The target is a thioredoxin domain-containing protein from Lactobacillaceae.

Target sequence: MEFYQPSKHTDAQLQAAIQDHPKVIVFLQADWCGDCKAIKPFVKELRQLAEQKGAFWIDADRDANIEFAKEQGLRGIPAFILFDQGQQKAHIGNGERLAPQAVQAWLAQEL

Starting minibinder, the first template: SYDPREVFKRFWEKNMHLPEEELEREFERFLRESEEEMRRRGMSEEEIEENLYLMRNWFVIRKAIYRNQ

In silico complex, binder last:
Amino acid sequence: MEFYQPSKHTDAQLQAAIQDHPKVIVFLQADWCGDCKAIKPFVKELRQLAEQKGAFWIDADRDANIEFAKEQGLRGIPAFILFDQGQQKAHIGNGERLAPQAVQAWLAQEL
Amino acid sequence: SYDPREVFKRFWEKNMHLPEEELEREFERFLRESEEEMRRRGMSEEEIEENLYLMRNWFVIRKAIYRNQ
Repeated sequence: MEFYQPSKHTDAQLQAAIQDHPKVIVFLQADWCGDCKAIKPFVKELRQLAEQKGAFWIDADRDANIEFAKEQGLRGIPAFILFDQGQQKAHIGNGERLAPQAVQAWLAQEL
Repeated sequence: SYDPREVFKRFWEKNMHLPEEELEREFERFLRESEEEMRRRGMSEEEIEENLYLMRNWFVIRKAIYRNQ
């Protein structure tokens, strides 16, 4: 079975993506995070849904991107963060296990 | 061995063009048949529940990708 493998990016690359695209989804996670592991079987499809609706998708790591993560004011991981015109518009995830249906519905609502 | 993503992919490719009501009925049948097959293979209850959970969620997301445009 094929699993989603998050890509690595610097904080500068995250900020550039947020500024360069009208709508951006940031997937904030970590490999050690059990709740992140629970959502990963669905992330390939969730990403496809977001991209179909016109969002640019970029992965972030809670540890590698700790300064970026702190700036977002989130309560934990996994998190999916929507940036609209360079500003955080919405997020889903507060450090609890996320149902894939909740993320799908959130994407449909926000995009 | 049993690969739930490949099993679901085959179901999806065969049925994705059906009217919504028929698609739902075929998915319910697919889940029942899949559960029976996993039991015949001697898979644990935990494994079966996990695979059905994956398939249910893939179905919801795939419908959003391909049918809610």

Every structure and every effect on binding described here comes from computation, not from experiment.

The first candidate carries the binder edits L54N and I65F. Its predicted affinity is far lower than the template's. In the template, both residues sit on helix 3: L54 lies against target M1, P41 and F42, and I65 against target E45, Q48 and L49. The variant cannot be placed reliably, so its contacts are unknown. A polar asparagine may suit the nonpolar patch poorly, or phenylalanine may be too bulky, but the two effects cannot be separated.

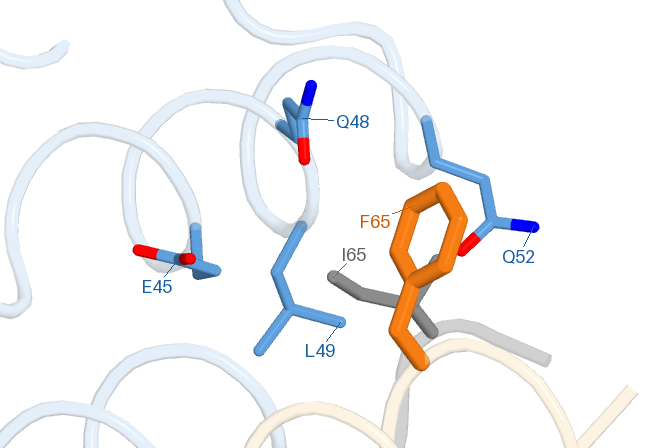
Binder edit I65F beside target E45, Q48, L49 and Q52, with the old side chain gray, the new one orange and target residues blue. In every panel, a dashed line is a polar contact in that particular model; a bond that most other predictions lack is treated as absent in the text.

With A64K, on helix 3, the binder's modelled grip on the target loosens. Lysine touches target L49 and Q104, just as alanine does, so no lost partner explains the drop. Plausibly, a long, charged side chain is awkward beside a leucine, where a methyl group fits easily.

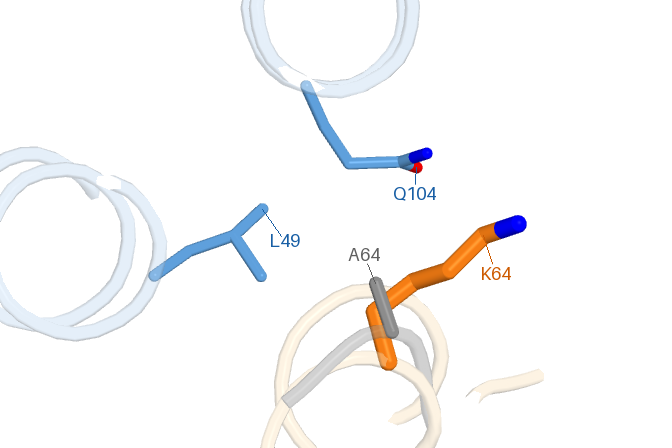
Binder edit A64K with target L49 and Q104.

The next candidate combines E20D and I65V and is, by the model's reckoning, a weaker binder than the template. Position 20, on helix 2, has no lasting contact with the target in either form. V65 retains target Q48 and L49 and the backbone hydrogen bond to Q52, but no longer reaches E45, against which binder R62 now rests. Valine is one carbon smaller than isoleucine, and that shorter reach is the likelier cause.

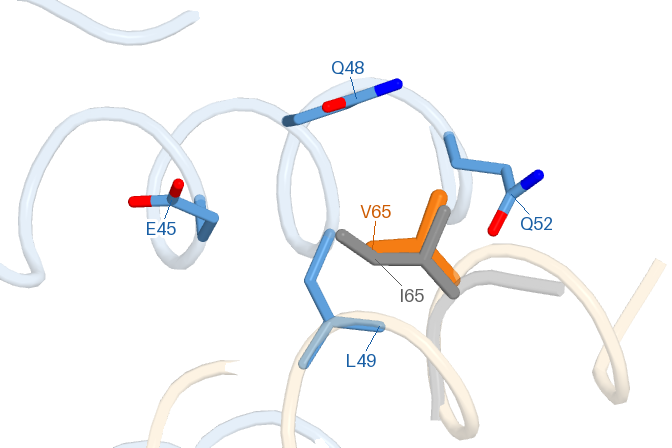
Binder edit I65V with target E45, Q48, L49 and Q52.

The binder bearing L54M and M55F, neighbors on helix 3, is predicted to engage the target more tightly than the template does. M54 meets the same target residues as leucine, namely M1, P41 and F42, while position 55 has no persistent partner before or after. Flexible methionine may mold itself better to this nonpolar patch, or phenylalanine may act within the binder. Neither edit can be credited alone, and both enter the template.

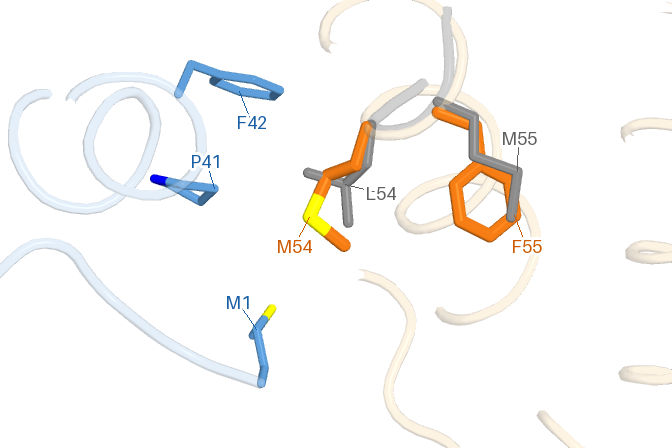
Binder edits L54M and M55F with target M1, P41 and F42.

The binder is next modified through I61V and I65A, and its computed affinity falls steeply. In the template, I61 on helix 3 contacts target E45, L46 and Q104, and I65, one turn along, covers target E45, Q48 and L49. No dependable bound arrangement emerges for the variant. Trimming both side chains probably removes too much of the nonpolar surface that meets this target helix.

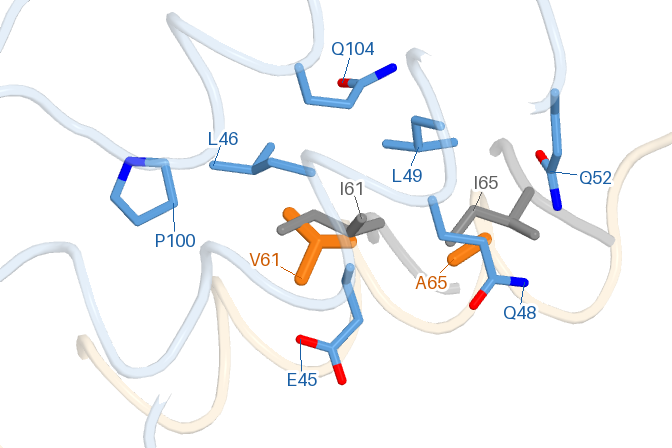
Binder edits I61V and I65A with target E45, L46, Q48, L49, Q52, P100 and Q104.

I61W with Q69L amounts to a large predicted impairment. The template's I61 fits against target E45, L46 and Q104, and its Q69, in the terminal loop, touches target Q52. Again the variant's placement is too uncertain to read contacts from. Tryptophan may overfill a space shaped for isoleucine, although the terminal edit could contribute.

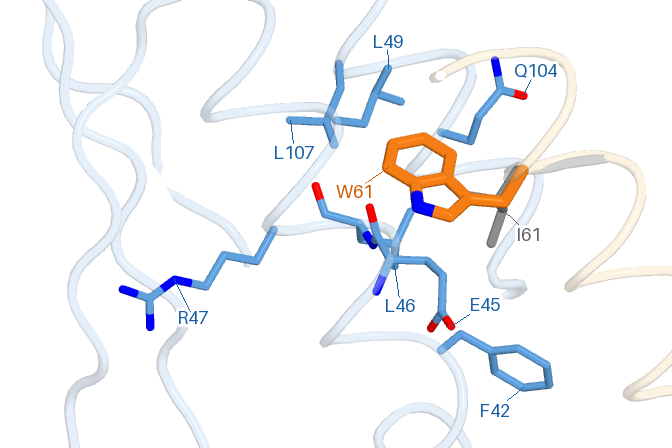
Binder edit I61W, with the variant laid onto the template's pose, among target F42, E45, L46, R47, L49, Q104 and L107.

The R62Y variant, altered on helix 3, has a higher predicted affinity than the template. Arginine forms a salt bridge with target E45. Tyrosine instead hydrogen-bonds to that glutamate and lies against it, and binder W58 gains packing with it too. An exposed salt bridge often contributes little because water competes for both charges, so covering the glutamate with a ring may be worth more. R62Y is carried forward.

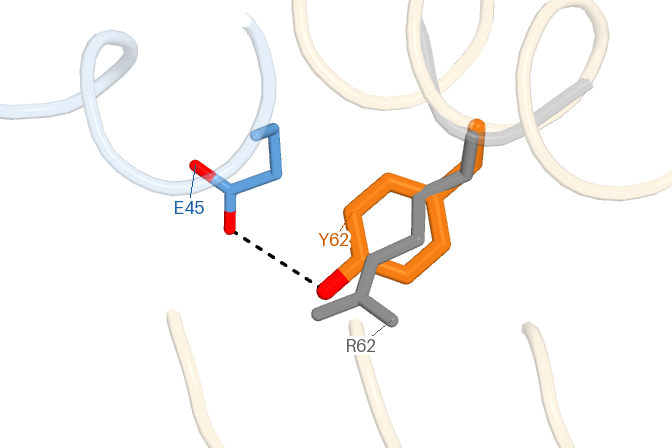
Binder edit R62Y with target E45.

With N57G, in the middle of helix 3, the computed grip tightens. Asparagine rests on target F42 and P100 and hydrogen-bonds to the backbone of Q101, whereas glycine only grazes all three. Its neighbors gain, however: binder Y53 reaches target P100, and binder V60 reaches target Q104. Glycine usually costs a helix some stability, but here removing the side chain seems to let the helix settle closer. N57G joins the template.

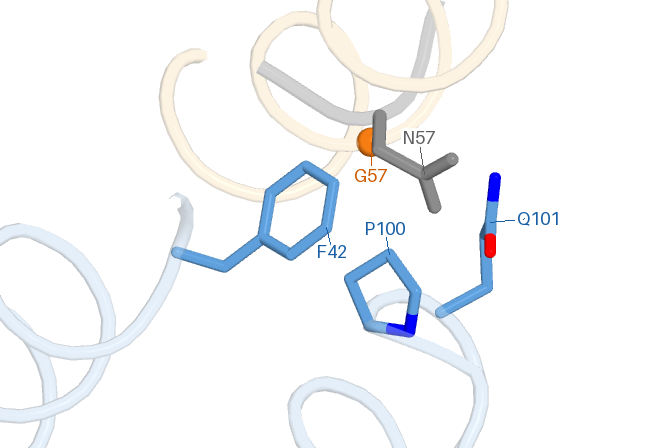
Binder edit N57G with target F42, P100 and Q101.

The W58S candidate is, by the model's reckoning, a far weaker binder than the template. This helix 3 tryptophan spans target M1, F42 and E45, with hydrogen bonds to E45 and the backbone of P41. Serine keeps only a faint touch on F42. The loss spreads, as binder M54 leaves target P41 and binder Y66 loses its hydrogen bond to target Q48. The large ring appears to anchor the interface and help position its neighbors.

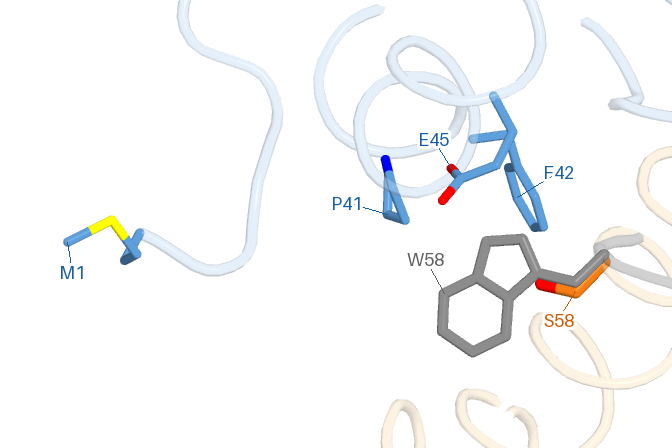
Binder edit W58S with target M1, P41, F42 and E45.

The binder bearing I61T and A64V is expected to engage the target much less tightly than the template does. I61 is seated against target F42, E45, L46 and Q104, while threonine merely brushes E45, L46 and P100. V64 keeps alanine's partners, target L49 and Q104. Binder Y53, W58 and V60 each lose some packing, although Y62 recovers a hydrogen bond to target E45 that the current template lacks. A smaller, more polar residue at 61 is the likely problem, but added bulk at 64 may also hold the helix away.

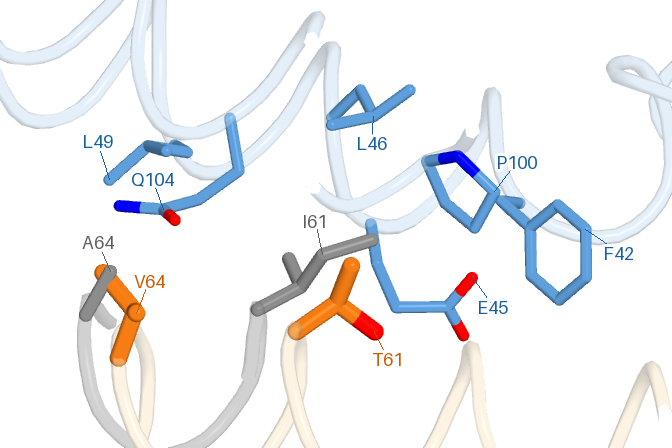
Binder edits I61T and A64V with target F42, E45, L46, L49, P100 and Q104.

When the binder's opening loop is modified through D3L, predicted affinity holds about steady. Aspartate touches target M1, and leucine finds no stable partner. Binder R5 and W58 also lose M1, but R5 gains a salt bridge with target E2, while binder E6 comes near that same negative charge. The gains and losses may roughly cancel, and the template stays.

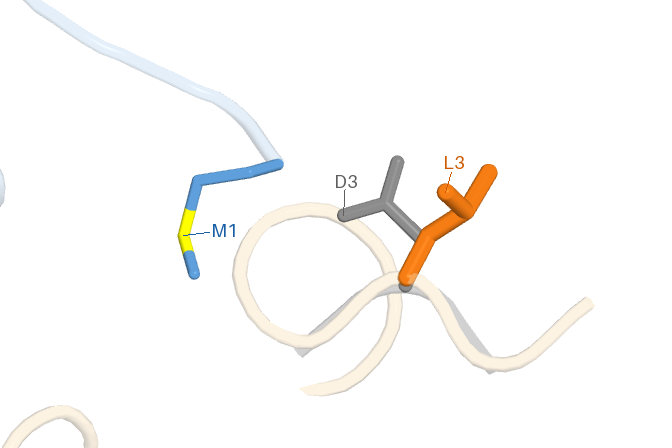
Binder edit D3L with target M1.

E50L with G57N, both on helix 3, is a probable impairment in the model. Position 50 makes no sustained target contact either way. The restored asparagine again rests on target F42 and P100, while binder Y53 loses target P100 and binder V60 loses target Q104. This mirrors the N57G result and supports the idea that a side chain here acts as a spacer, though E50L is not tested alone.

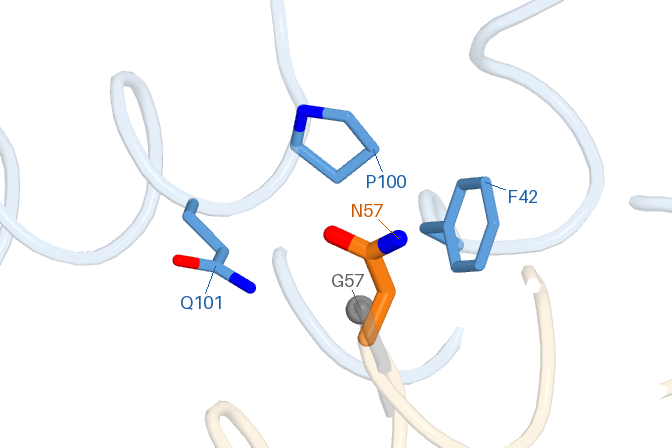
Binder edit G57N with target F42, P100 and Q101.

The R5K variant, altered on helix 1, has much the same predicted affinity as the template and is not kept. Lysine preserves the contact with target M1 and the salt bridge with E45, but lacks arginine's hydrogen bonds to the backbones of target E2 and P41. Elsewhere, binder W58 loses packing on target E45, binder M54 gains target F3, and binder K9 no longer sits near the like charge of target K44. Either positive residue seems adequate here.

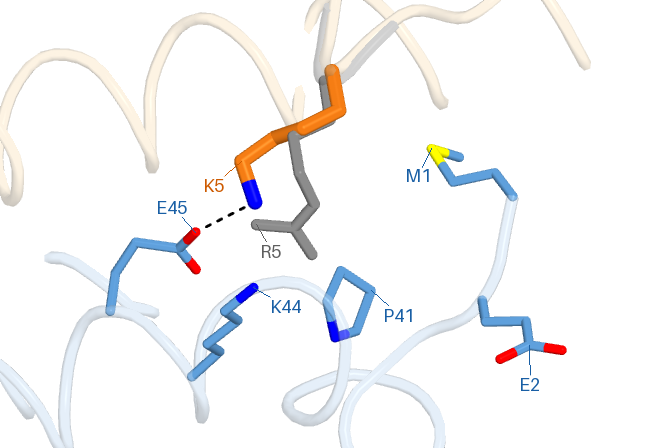
Binder edit R5K with target M1, E2, P41, K44 and E45.

With R5F and I65Y, the modelled grip loosens sharply. F5 still touches target M1 but can supply neither the salt bridge nor the hydrogen bonds. Y65 lies against target Q48, L49 and Q52 and keeps its backbone hydrogen bond, yet gives up E45. Binder W58 and I61 also lose packing on target E45 and Q104, respectively. Both the missing charge and an oversized ring at 65 could be responsible.

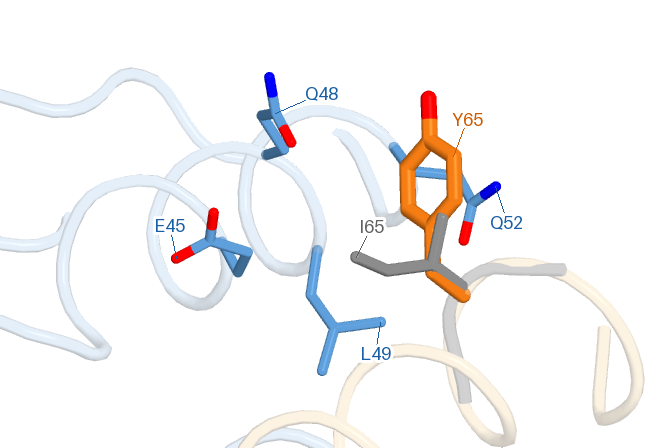
Binder edit I65Y with target E45, Q48, L49 and Q52.

The candidate with I65V and Y66F is, as the model reckons it, a weaker binder than the template. Valine once more falls short of target E45. At the end of helix 3, phenylalanine lacks the hydroxyl of Y66, loses the hydrogen bond to target Q48 and hardly meets that residue. Each edit removes a small group along with an interaction, so both may contribute.

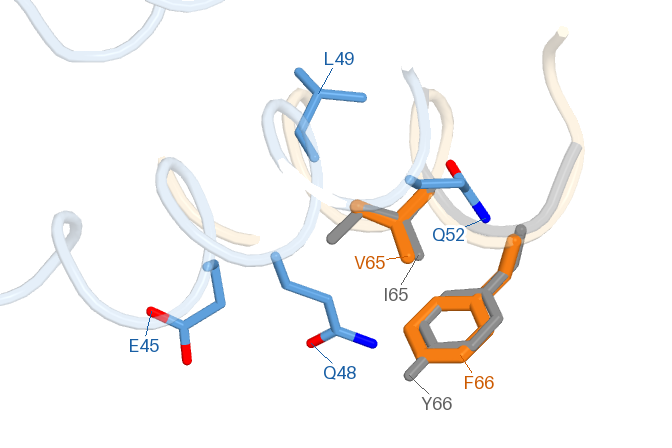
Binder edits I65V and Y66F with target E45, Q48, L49 and Q52.

The binder bearing R56K and G57S is predicted to engage the target less tightly than the template does. R56, on helix 3, only skims target Q101, and lysine has no regular contact. Serine presses on target F42 and P100, as asparagine does. Even a small side chain at 57 may therefore be in the way, although R56K could share the blame. An added contact need not mean a better fit.

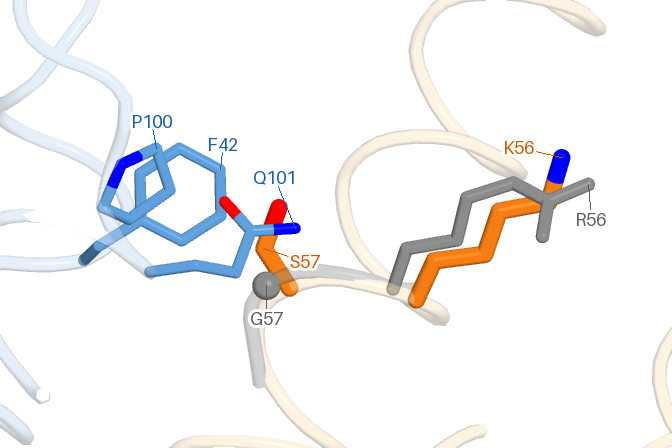
Binder edits G57S and R56K with target F42, P100 and Q101.

Modified through D3E, the binder holds roughly steady in computed affinity, and the template is unchanged. Glutamate keeps the negative charge but drops the contact with target M1, and binder R5 comes near the positive target K44. As with leucine here, losing this loop contact seems to matter little.

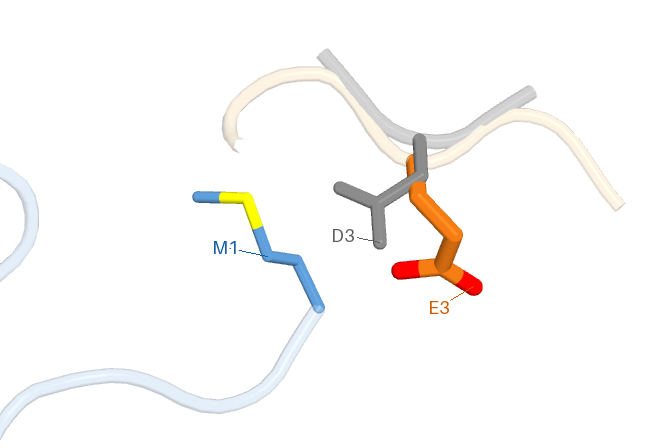
Binder edit D3E with target M1.

K14E, on helix 1, is predicted to be a wash and is not adopted. Neither lysine nor glutamate holds a contact with the target, which presumably explains why reversing the charge has so little effect.

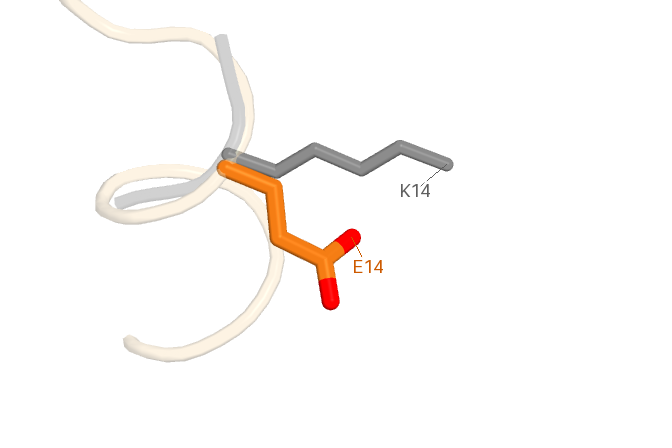
Binder edit K14E, with no target residue close enough to be drawn.

The best design overall carries L54M, M55F, R62Y and N57G. It is predicted to bind far better than the starting design, and its interface is modelled with confidence.

Final sequence: SYDPREVFKRFWEKNMHLPEEELEREFERFLRESEEEMRRRGMSEEEIEENLYMFRGWFVIYKAIYRNQ

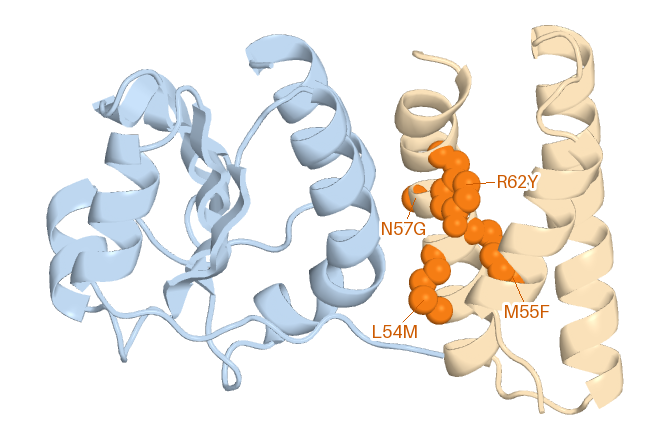
The whole final complex, with the target pale blue, the binder pale orange and the side chains that differ from the start as orange spheres.

The predictions favor a binder that lays helix 3 closely across target M1, P41 and F42, the helical stretch from E45 to Q52, and P100, Q101 and Q104. At its center they favor tryptophan at binder position 58 and medium-sized, branched isoleucines at 61 and 65. Small residues belong between the large ones: glycine at 57, which appears to let Y53 and V60 reach further onto the target, and alanine at 64. Methionine at 54, introduced together with phenylalanine at 55, suits the nonpolar patch. Around target E45, the preference is for tyrosine at binder position 62 and a positive side chain at 5, while tyrosine at 66 offers a hydrogen bond to target Q48.

The predictions argue against shrinking W58 to serine, restoring a side chain at 57 or placing lysine at 64. Every candidate that makes 61 or 65 larger or smaller also fares worse, as do those with asparagine at 54 or phenylalanine at 5, though always alongside a second edit. Binder positions 3 and 14 tolerate the substitutions tried, with no predicted gain.